The target, a DUF6883 domain-containing protein from an unclassified Methylobacterium: MRIQGEKIVGYLLNPMHPKGGSKAKFLLRFGFTAGQPNILADALVDHYVSAPDVQMIFDAVGSRRIVCEGPIKGVDGREPWIRSVWLIEEDLYGRLLTVIPLPARRNASS

The starting binder, a 113-residue nanobody: DVQLVESGGGLVQPGGSLRLSCAASESISRISVLAWYRQGPGEQRELVAVILNNGDTNYADSVKGRFTISRDNAKNMVYLLMSNLRPEDTAVYYCNRFLLDPWGQGTQVTVSS

Computed backbone of the complex, before any changes:
């Protein structure tokens, strides 16, 4: 998995970003900070590894994506649910595209 | 911290079958995506098959209809059943969590008469 630092600092943890500001406000509430971007990066990888809901998606041009829905462990110990989207690159690394907050979920595995 | 160890490779004739095994050091029941890869002589590593935790599978075009990936969460095992093997299937085969480092040593499969 590959997460670029500018994605974290400039988008995911930037509350002033034109399109990502609400996502940043969400993540900042759970204790992630732009000063320690590796903490969010590690939490996103852990979320991917154990996400209970995973789908592979092909777009019209043949790009492959993985969409994961599951908890992310916040710095403060809370575990909000997110959707993460990863692009499968030709060198077999997943590049993080975005993170979307989800409504609170019960952990009802079936 | 999960270690994945591949086994079951060997020498087989064209048209033959093999089952590769991948033993995990910890429970795989919560691992969302598991995969088999291969790397042939002088080639780049390529994806062979993927299995999601819901049982969904995906295969490289070159192996569709011949290879089957499966997982046994109770035994912490991932399998690759290979049938109708061809010389171009000759490679070192790797089992791993999908898109994650590090890689194991792999298991050699050689398809030759």

The target's site includes a helical stretch from Tyr48 to Ser50, a loop at Ala51 and Pro52, and a strand carrying Val54, Met56 and Phe58. Met1 and the strand residues Ile66, Ile88, Leu92 and Tyr93 add a largely hydrophobic surface. The starting nanobody meets the helix with CDR1, the loop and following strand with CDR2, and the hydrophobic surface with CDR3, while its framework residues Tyr37 and Leu47 rest against target Leu92.

Residues are numbered sequentially along each chain, not by an antibody scheme. All structures, and the effect of every mutation, are inferred from computation rather than measured. Each variant is made from the running best, initially the starting nanobody, and compared with it.

## Variant 1: position 98

Mutating phenylalanine 98 to isoleucine in CDR3 is predicted to destabilize the complex. Phe98 lies against target Ile66 and Ile88, and its backbone hydrogen-bonds to target Tyr48. The variant cannot be placed reliably, perhaps because a smaller, branched side chain covers this patch less well than a flat ring.

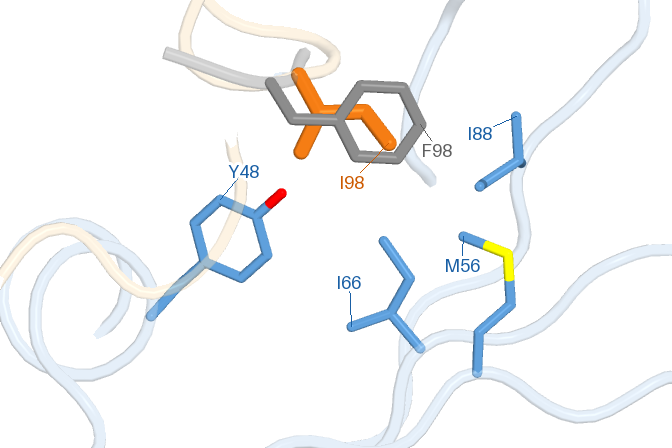
Phenylalanine 98 to isoleucine, with the old side chain gray, the new one orange, and target Tyr48, Met56, Ile66 and Ile88 blue. The close-ups each come from a single predicted structure, whose polar contacts are dashed; the text goes by what most predictions agree on, which may be fewer bonds.

## Variant 2: position 99

Changing leucine 99 to phenylalanine, also in CDR3, is expected to reduce affinity sharply. Leu99 nestles among target Met1, Ile88, Leu92 and Tyr93, and its backbone hydrogen-bonds to that of Met1. Phenylalanine is hydrophobic too, yet gives no dependable binding mode, which suggests that shape matters here.

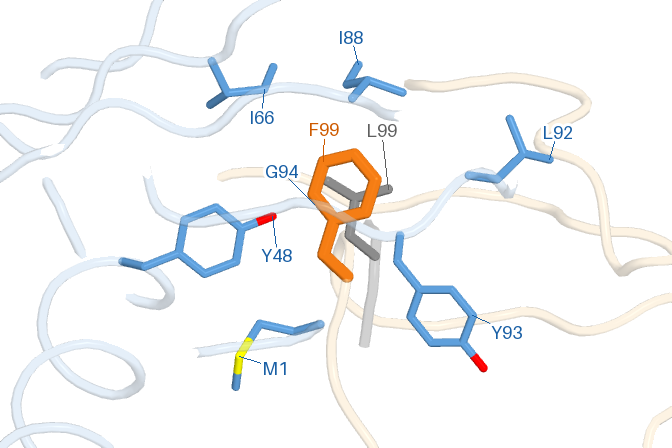
Leucine 99 to phenylalanine, with target Met1, Ile88, Leu92 and Tyr93.

## Variant 3: position 32

In CDR1, serine 32 to glutamine is predicted to destabilize the complex severely. Ser32 hydrogen-bonds to the backbone of target Tyr48 and Val49, and its own backbone also bonds to Val49. Glutamine may be too long for so close an approach, though the variant's structure is too uncertain to confirm this.

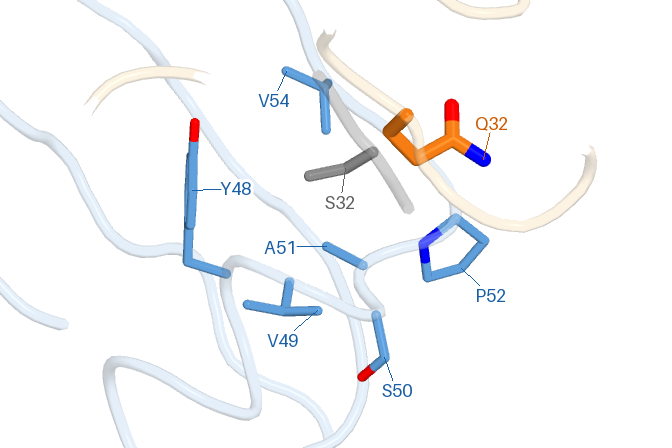
Serine 32 to glutamine, beside target Tyr48, Val49 and Ser50.

## Variant 4: position 53

Asparagine 53 to aspartate, in CDR2, is expected to reduce affinity greatly. Asn53 hydrogen-bonds to the backbone of target Ala51. Aspartate has nearly the same shape, but is negatively charged and cannot donate a hydrogen bond to a carbonyl. That may be why no convincing complex emerges.

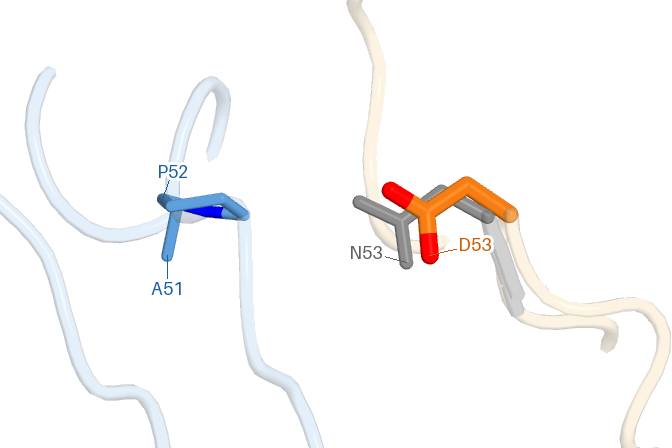
Asparagine 53 to aspartate, near target Ala51 and Pro52.

## Variant 5: position 32

Strong destabilization is predicted for serine 32 to asparagine. The serine's bonds to the target helix give way to an uncertain arrangement. Asparagine is shorter than glutamine and can hydrogen-bond, so even a modest increase in size seems to be a problem.

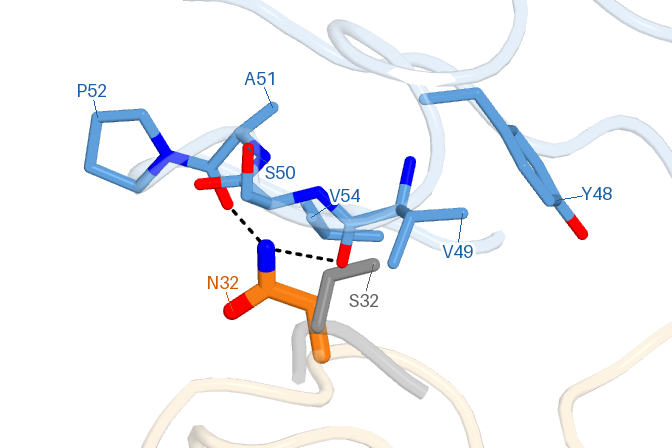
Serine 32 to asparagine, beside target Tyr48, Val49 and Ser50.

## Variant 6: position 100

Mutating leucine 100 to alanine in CDR3 is expected to reduce affinity substantially. Leu100 leans on target Met1 and Tyr48, and the variant has no clear position on the target. A methyl group probably cannot reach far enough to bury the same nonpolar surface.

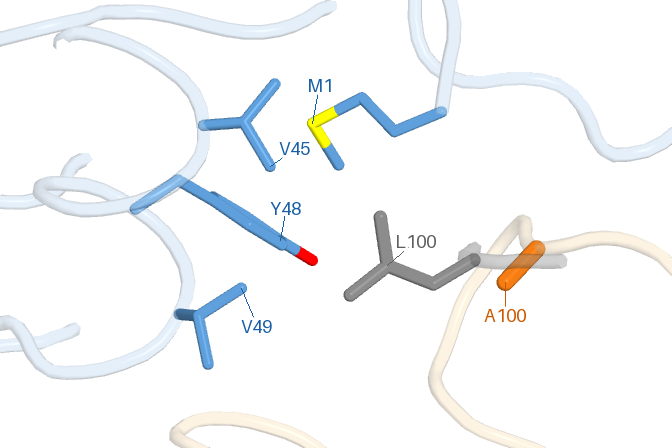
Leucine 100 to alanine, with target Met1, Val45, Tyr48 and Val49.

## Variant 7: position 99

Leucine 99 to glutamine is predicted to destabilize the complex markedly. The mutation brings a polar amide to the spot between target Met1, Ile88, Leu92 and Tyr93. Its contacts cannot be assigned with confidence, but burying an amide without hydrogen-bond partners is generally costly.

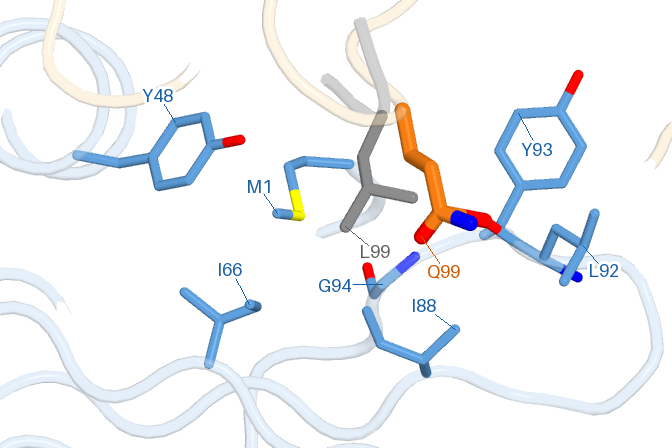
Leucine 99 to glutamine, among target Met1, Ile88, Leu92 and Tyr93.

## Variant 8: position 31

Isoleucine 31 to asparagine, in CDR1, is expected to enhance affinity. Ile31 only grazes target Val49, whereas Asn31 hydrogen-bonds to the backbone of target Ser50 and lies along Ser50, Ala51 and Pro52. A small amide plausibly suits the exposed backbone where the helix ends.

The surrounding interface shifts too. Binder Val33, Val50 and Leu52 gain contact with target Val54, Met56 and Gln55, respectively. Binder Ser32 loses its bond to target Tyr48 and its backbone-to-backbone bond with Val49, keeping its side-chain bond to Val49. The benefit could come partly from this resettling. This variant becomes the running best, and Asn31 is carried forward.

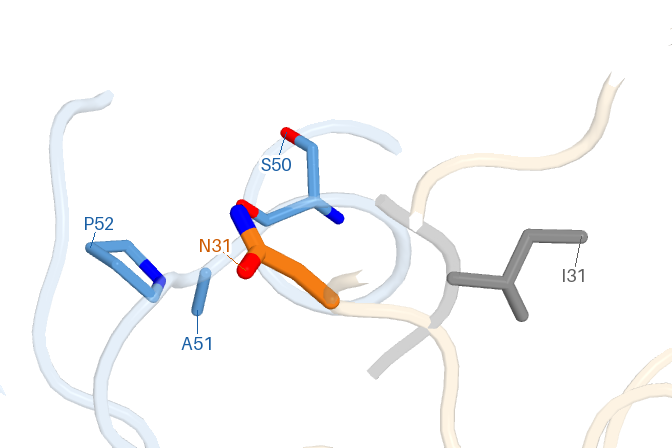
Isoleucine 31 to asparagine, with the old binder laid onto the new pose beside target Ser50, Ala51 and Pro52.

## Variant 9: position 58

Changing asparagine 58 to alanine in CDR2 is predicted to destabilize the complex. Asn58 rests against target Met56, while alanine makes no lasting contact, and binder Leu52 also loses touch with target Gln55. Thinner coverage of this strand is a possible cause.

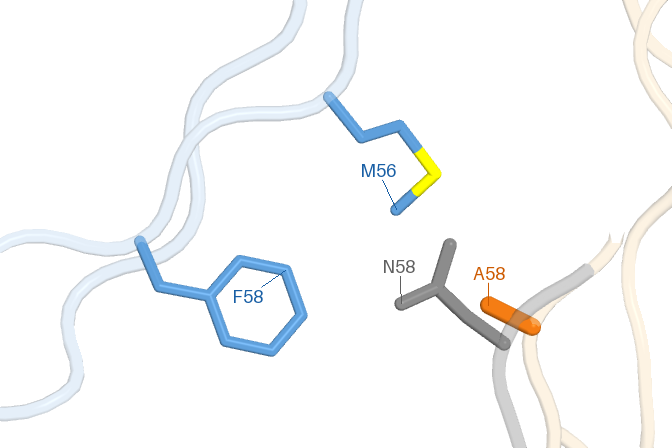
Asparagine 58 to alanine, near target Met56 and Phe58.

## Variant 10: position 29

Serine 29 to alanine, in CDR1, leaves predicted affinity essentially unchanged. Ser29 only brushes target Val49 and Ser50, and alanine has no persistent partner. Binder Asn31 loses its hydrogen bond to target Ser50 and its packing with Ser50 and Ala51 at no evident cost, so those contacts alone are unlikely to explain its advantage. The running best keeps Ser29.

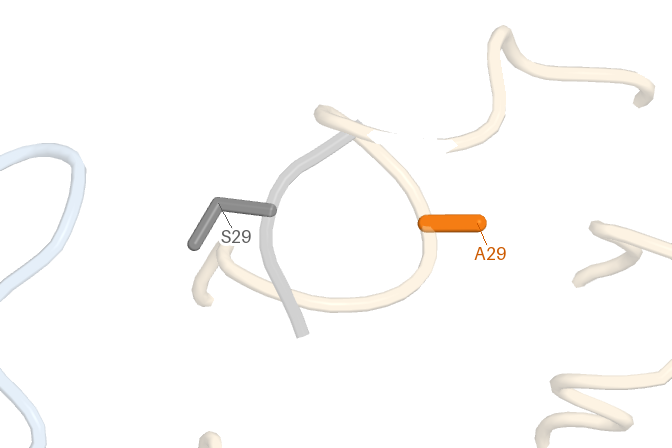
Serine 29 to alanine, with the old binder laid onto the new pose and no target residue close enough to draw.

## Variant 11: position 31

Reduced affinity is expected for asparagine 31 to leucine. The contacts with target Ser50, Ala51 and Pro52 give way to a glancing touch on Val49. Binder Ser32 regains its original hydrogen bonds, and binder Val33 leaves target Val54. Leucine thus seems to restore much of the arrangement seen with the similarly hydrophobic isoleucine.

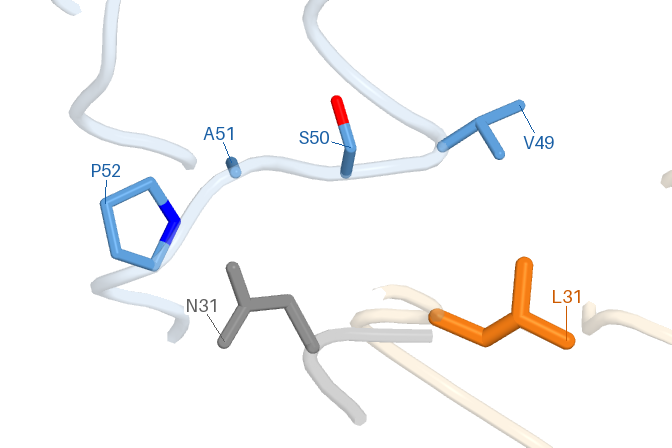
Asparagine 31 to leucine, with target Val49, Ser50, Ala51 and Pro52.

## Variant 12: position 32

Serine 32 to histidine is predicted to destabilize the complex greatly. In the running best, Ser32 hydrogen-bonds to the backbone of target Val49; with histidine, the nanobody's placement is unresolved. As with glutamine and asparagine, a lack of room is the simplest inference.

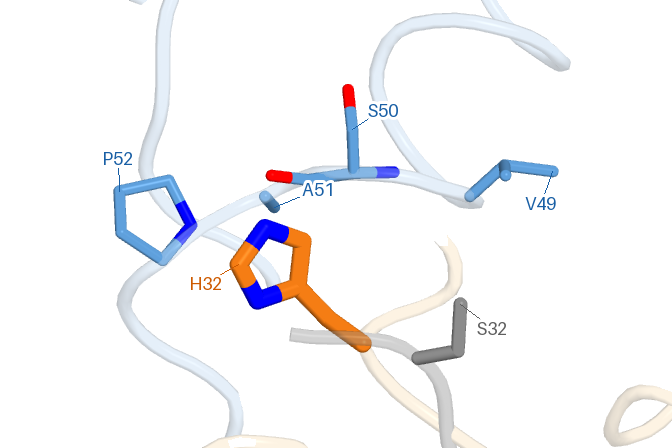
Serine 32 to histidine, beside target Val49, Ser50, Ala51 and Pro52.

## Variant 13: position 99

Leucine 99 to phenylalanine, now alongside Asn31, is expected to reduce affinity steeply. The leucine's fit against target Met1, Ile88 and Leu92 again has no trustworthy counterpart in the variant. The change in CDR1 apparently makes no room for a ring here.

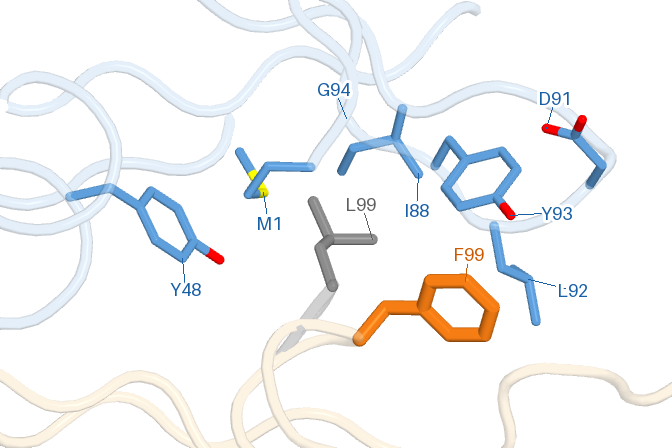
Leucine 99 to phenylalanine, with the variant laid onto the earlier design's pose near target Met1, Ile88 and Leu92.

## Variant 14: position 52

In CDR2, leucine 52 to phenylalanine is predicted to leave the complex about as stable as before. Leu52 touches target Gln55 and Met56, while the ring touches Val54 and Met56. Binder Val50 and Asn58 both lose contact with target Met56, so the larger side chain may simply redistribute the packing. Leu52 is retained.

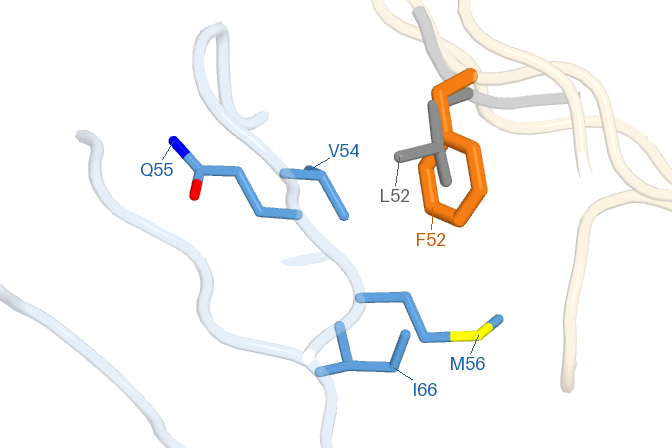
Leucine 52 to phenylalanine, with target Val54, Gln55, Met56 and Ile66.

## Variant 15: position 98

A large drop in affinity is expected for phenylalanine 98 to glycine. In the running best, the ring covers target Met56, Ile66 and Ile88. Glycine removes the side chain and makes the backbone more flexible, and either effect could explain why no well-defined complex is found.

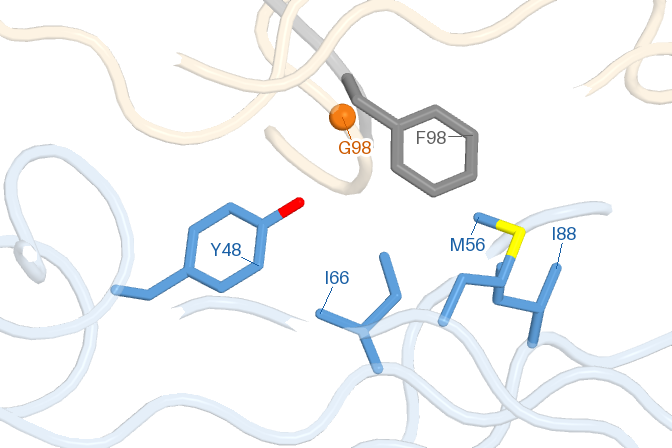
Phenylalanine 98 to glycine, with target Tyr48, Met56, Ile66 and Ile88.

## Variant 16: position 31

Mutating asparagine 31 to phenylalanine is predicted to destabilize the complex strongly. Asn31 fits beside target Ser50, Ala51 and Pro52, but the variant cannot be positioned with any assurance. Like leucine and isoleucine, phenylalanine lacks a polar group, and its extra bulk may account for the larger penalty.

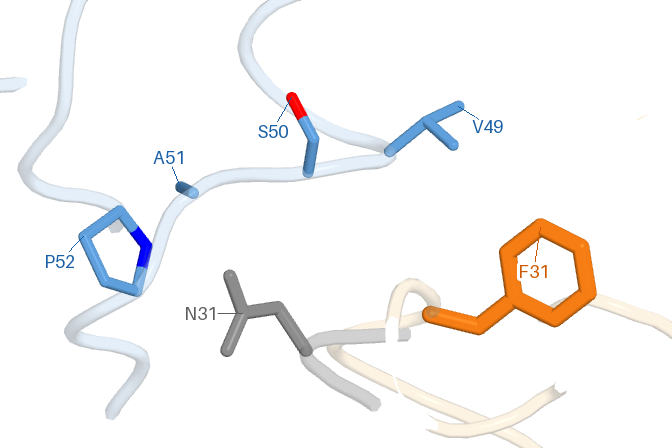
Asparagine 31 to phenylalanine, with the variant laid onto the earlier design's pose near target Ser50, Ala51 and Pro52.

## Variant 17: position 29

Serine 29 to isoleucine has no appreciable effect on expected affinity. The faint contact with target Val49 and Ser50 lapses, and binder Asn31 again loses its hold on target Ser50 and Ala51. Together with alanine, this suggests a tolerant position at the rim of the interface. Ser29 stays.

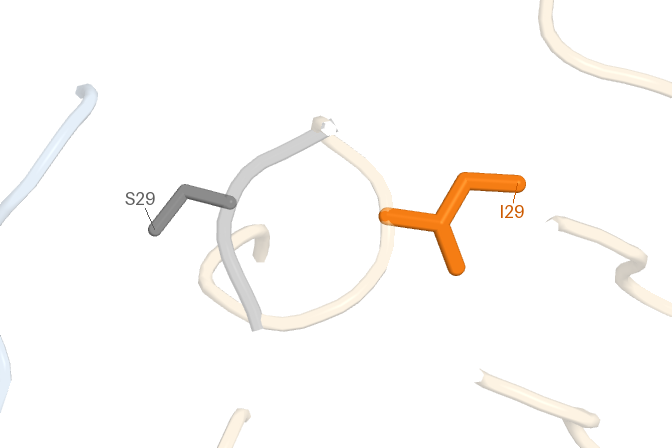
Serine 29 to isoleucine, with the old binder laid onto the new pose and no target residue near enough to show.

## Variant 18: position 99

Leucine 99 to aspartate is predicted to destabilize the complex severely. It introduces a negative charge where leucine meets target Met1, Ile88 and Leu92, and no credible binding mode remains. Stripping water from a carboxylate in such nonpolar surroundings is probably too costly.

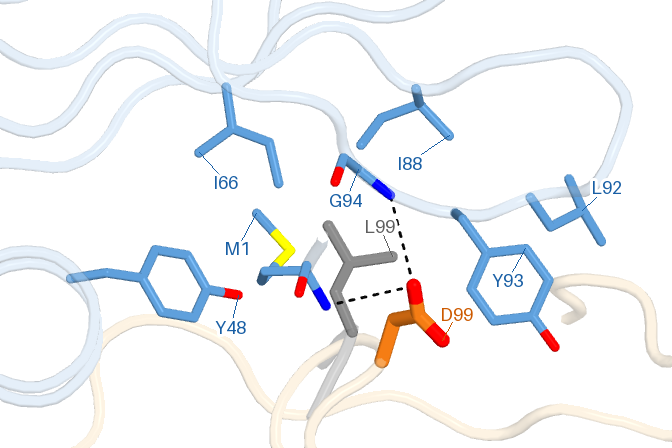
Leucine 99 to aspartate, among target Met1, Ile88, Leu92 and Tyr93.

## Variant 19: position 101

Changing aspartate 101 to arginine in CDR3 is predicted to stabilize the complex. Asp101 has no consistent contact with the target. Arg101 hydrogen-bonds to the backbone of target Asp91 and Leu92 and lies against Tyr93, although binder Leu99 loses its packing with target Met1. Arginine's length and hydrogen-bond donors likely let it reach carbonyls that aspartate cannot use, and a positive charge near target Asp91 may also help. This variant becomes the running best.

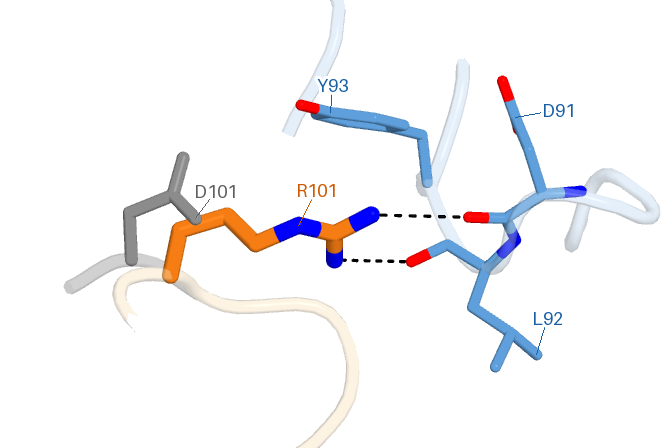
Aspartate 101 to arginine, with target Asp91, Leu92 and Tyr93.

## The final design

The best design overall: DVQLVESGGGLVQPGGSLRLSCAASESISRNSVLAWYRQGPGEQRELVAVILNNGDTNYADSVKGRFTISRDNAKNMVYLLMSNLRPEDTAVYYCNRFLLRPWGQGTQVTVSS

It carries isoleucine 31 to asparagine and aspartate 101 to arginine. Together they are expected to enhance affinity greatly over the starting nanobody, though the interface is predicted with only moderate confidence.

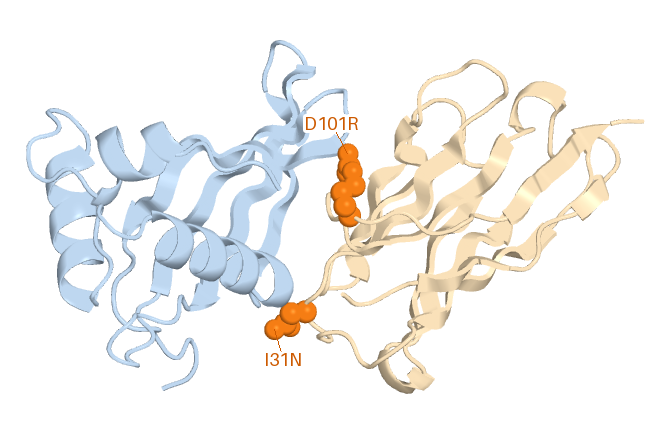
The whole final complex, with the target pale blue, the binder pale orange, and the changed side chains Asn31 and Arg101 as orange spheres.

## What this target wants

The predictions favor a closely fitted hydrophobic CDR3. That means an aromatic ring at binder position 98 over target Met56, Ile66 and Ile88, a leucine at 99 against target Ile88, Leu92 and Tyr93, and a leucine-sized side chain at 100 against target Met1 and Tyr48.

Around this core, they favor side chains that hydrogen-bond to the target's backbone: asparagine at 31 for target Ser50, a small serine at 32 for Val49, a neutral asparagine at 53 for Ala51 and Pro52, and a long arginine at 101 for Asp91 and Leu92. Binder Asn58, beside target Met56 and Phe58, is preferred over alanine. There is more freedom at binder position 29, which accepts alanine or isoleucine, and at 52, which accepts phenylalanine.

On the binder, the predictions argue against shrinking residue 98 or 100, placing an aromatic, polar or charged side chain at 99, enlarging 32, making 53 acidic, or putting a bulky hydrophobic residue at 31.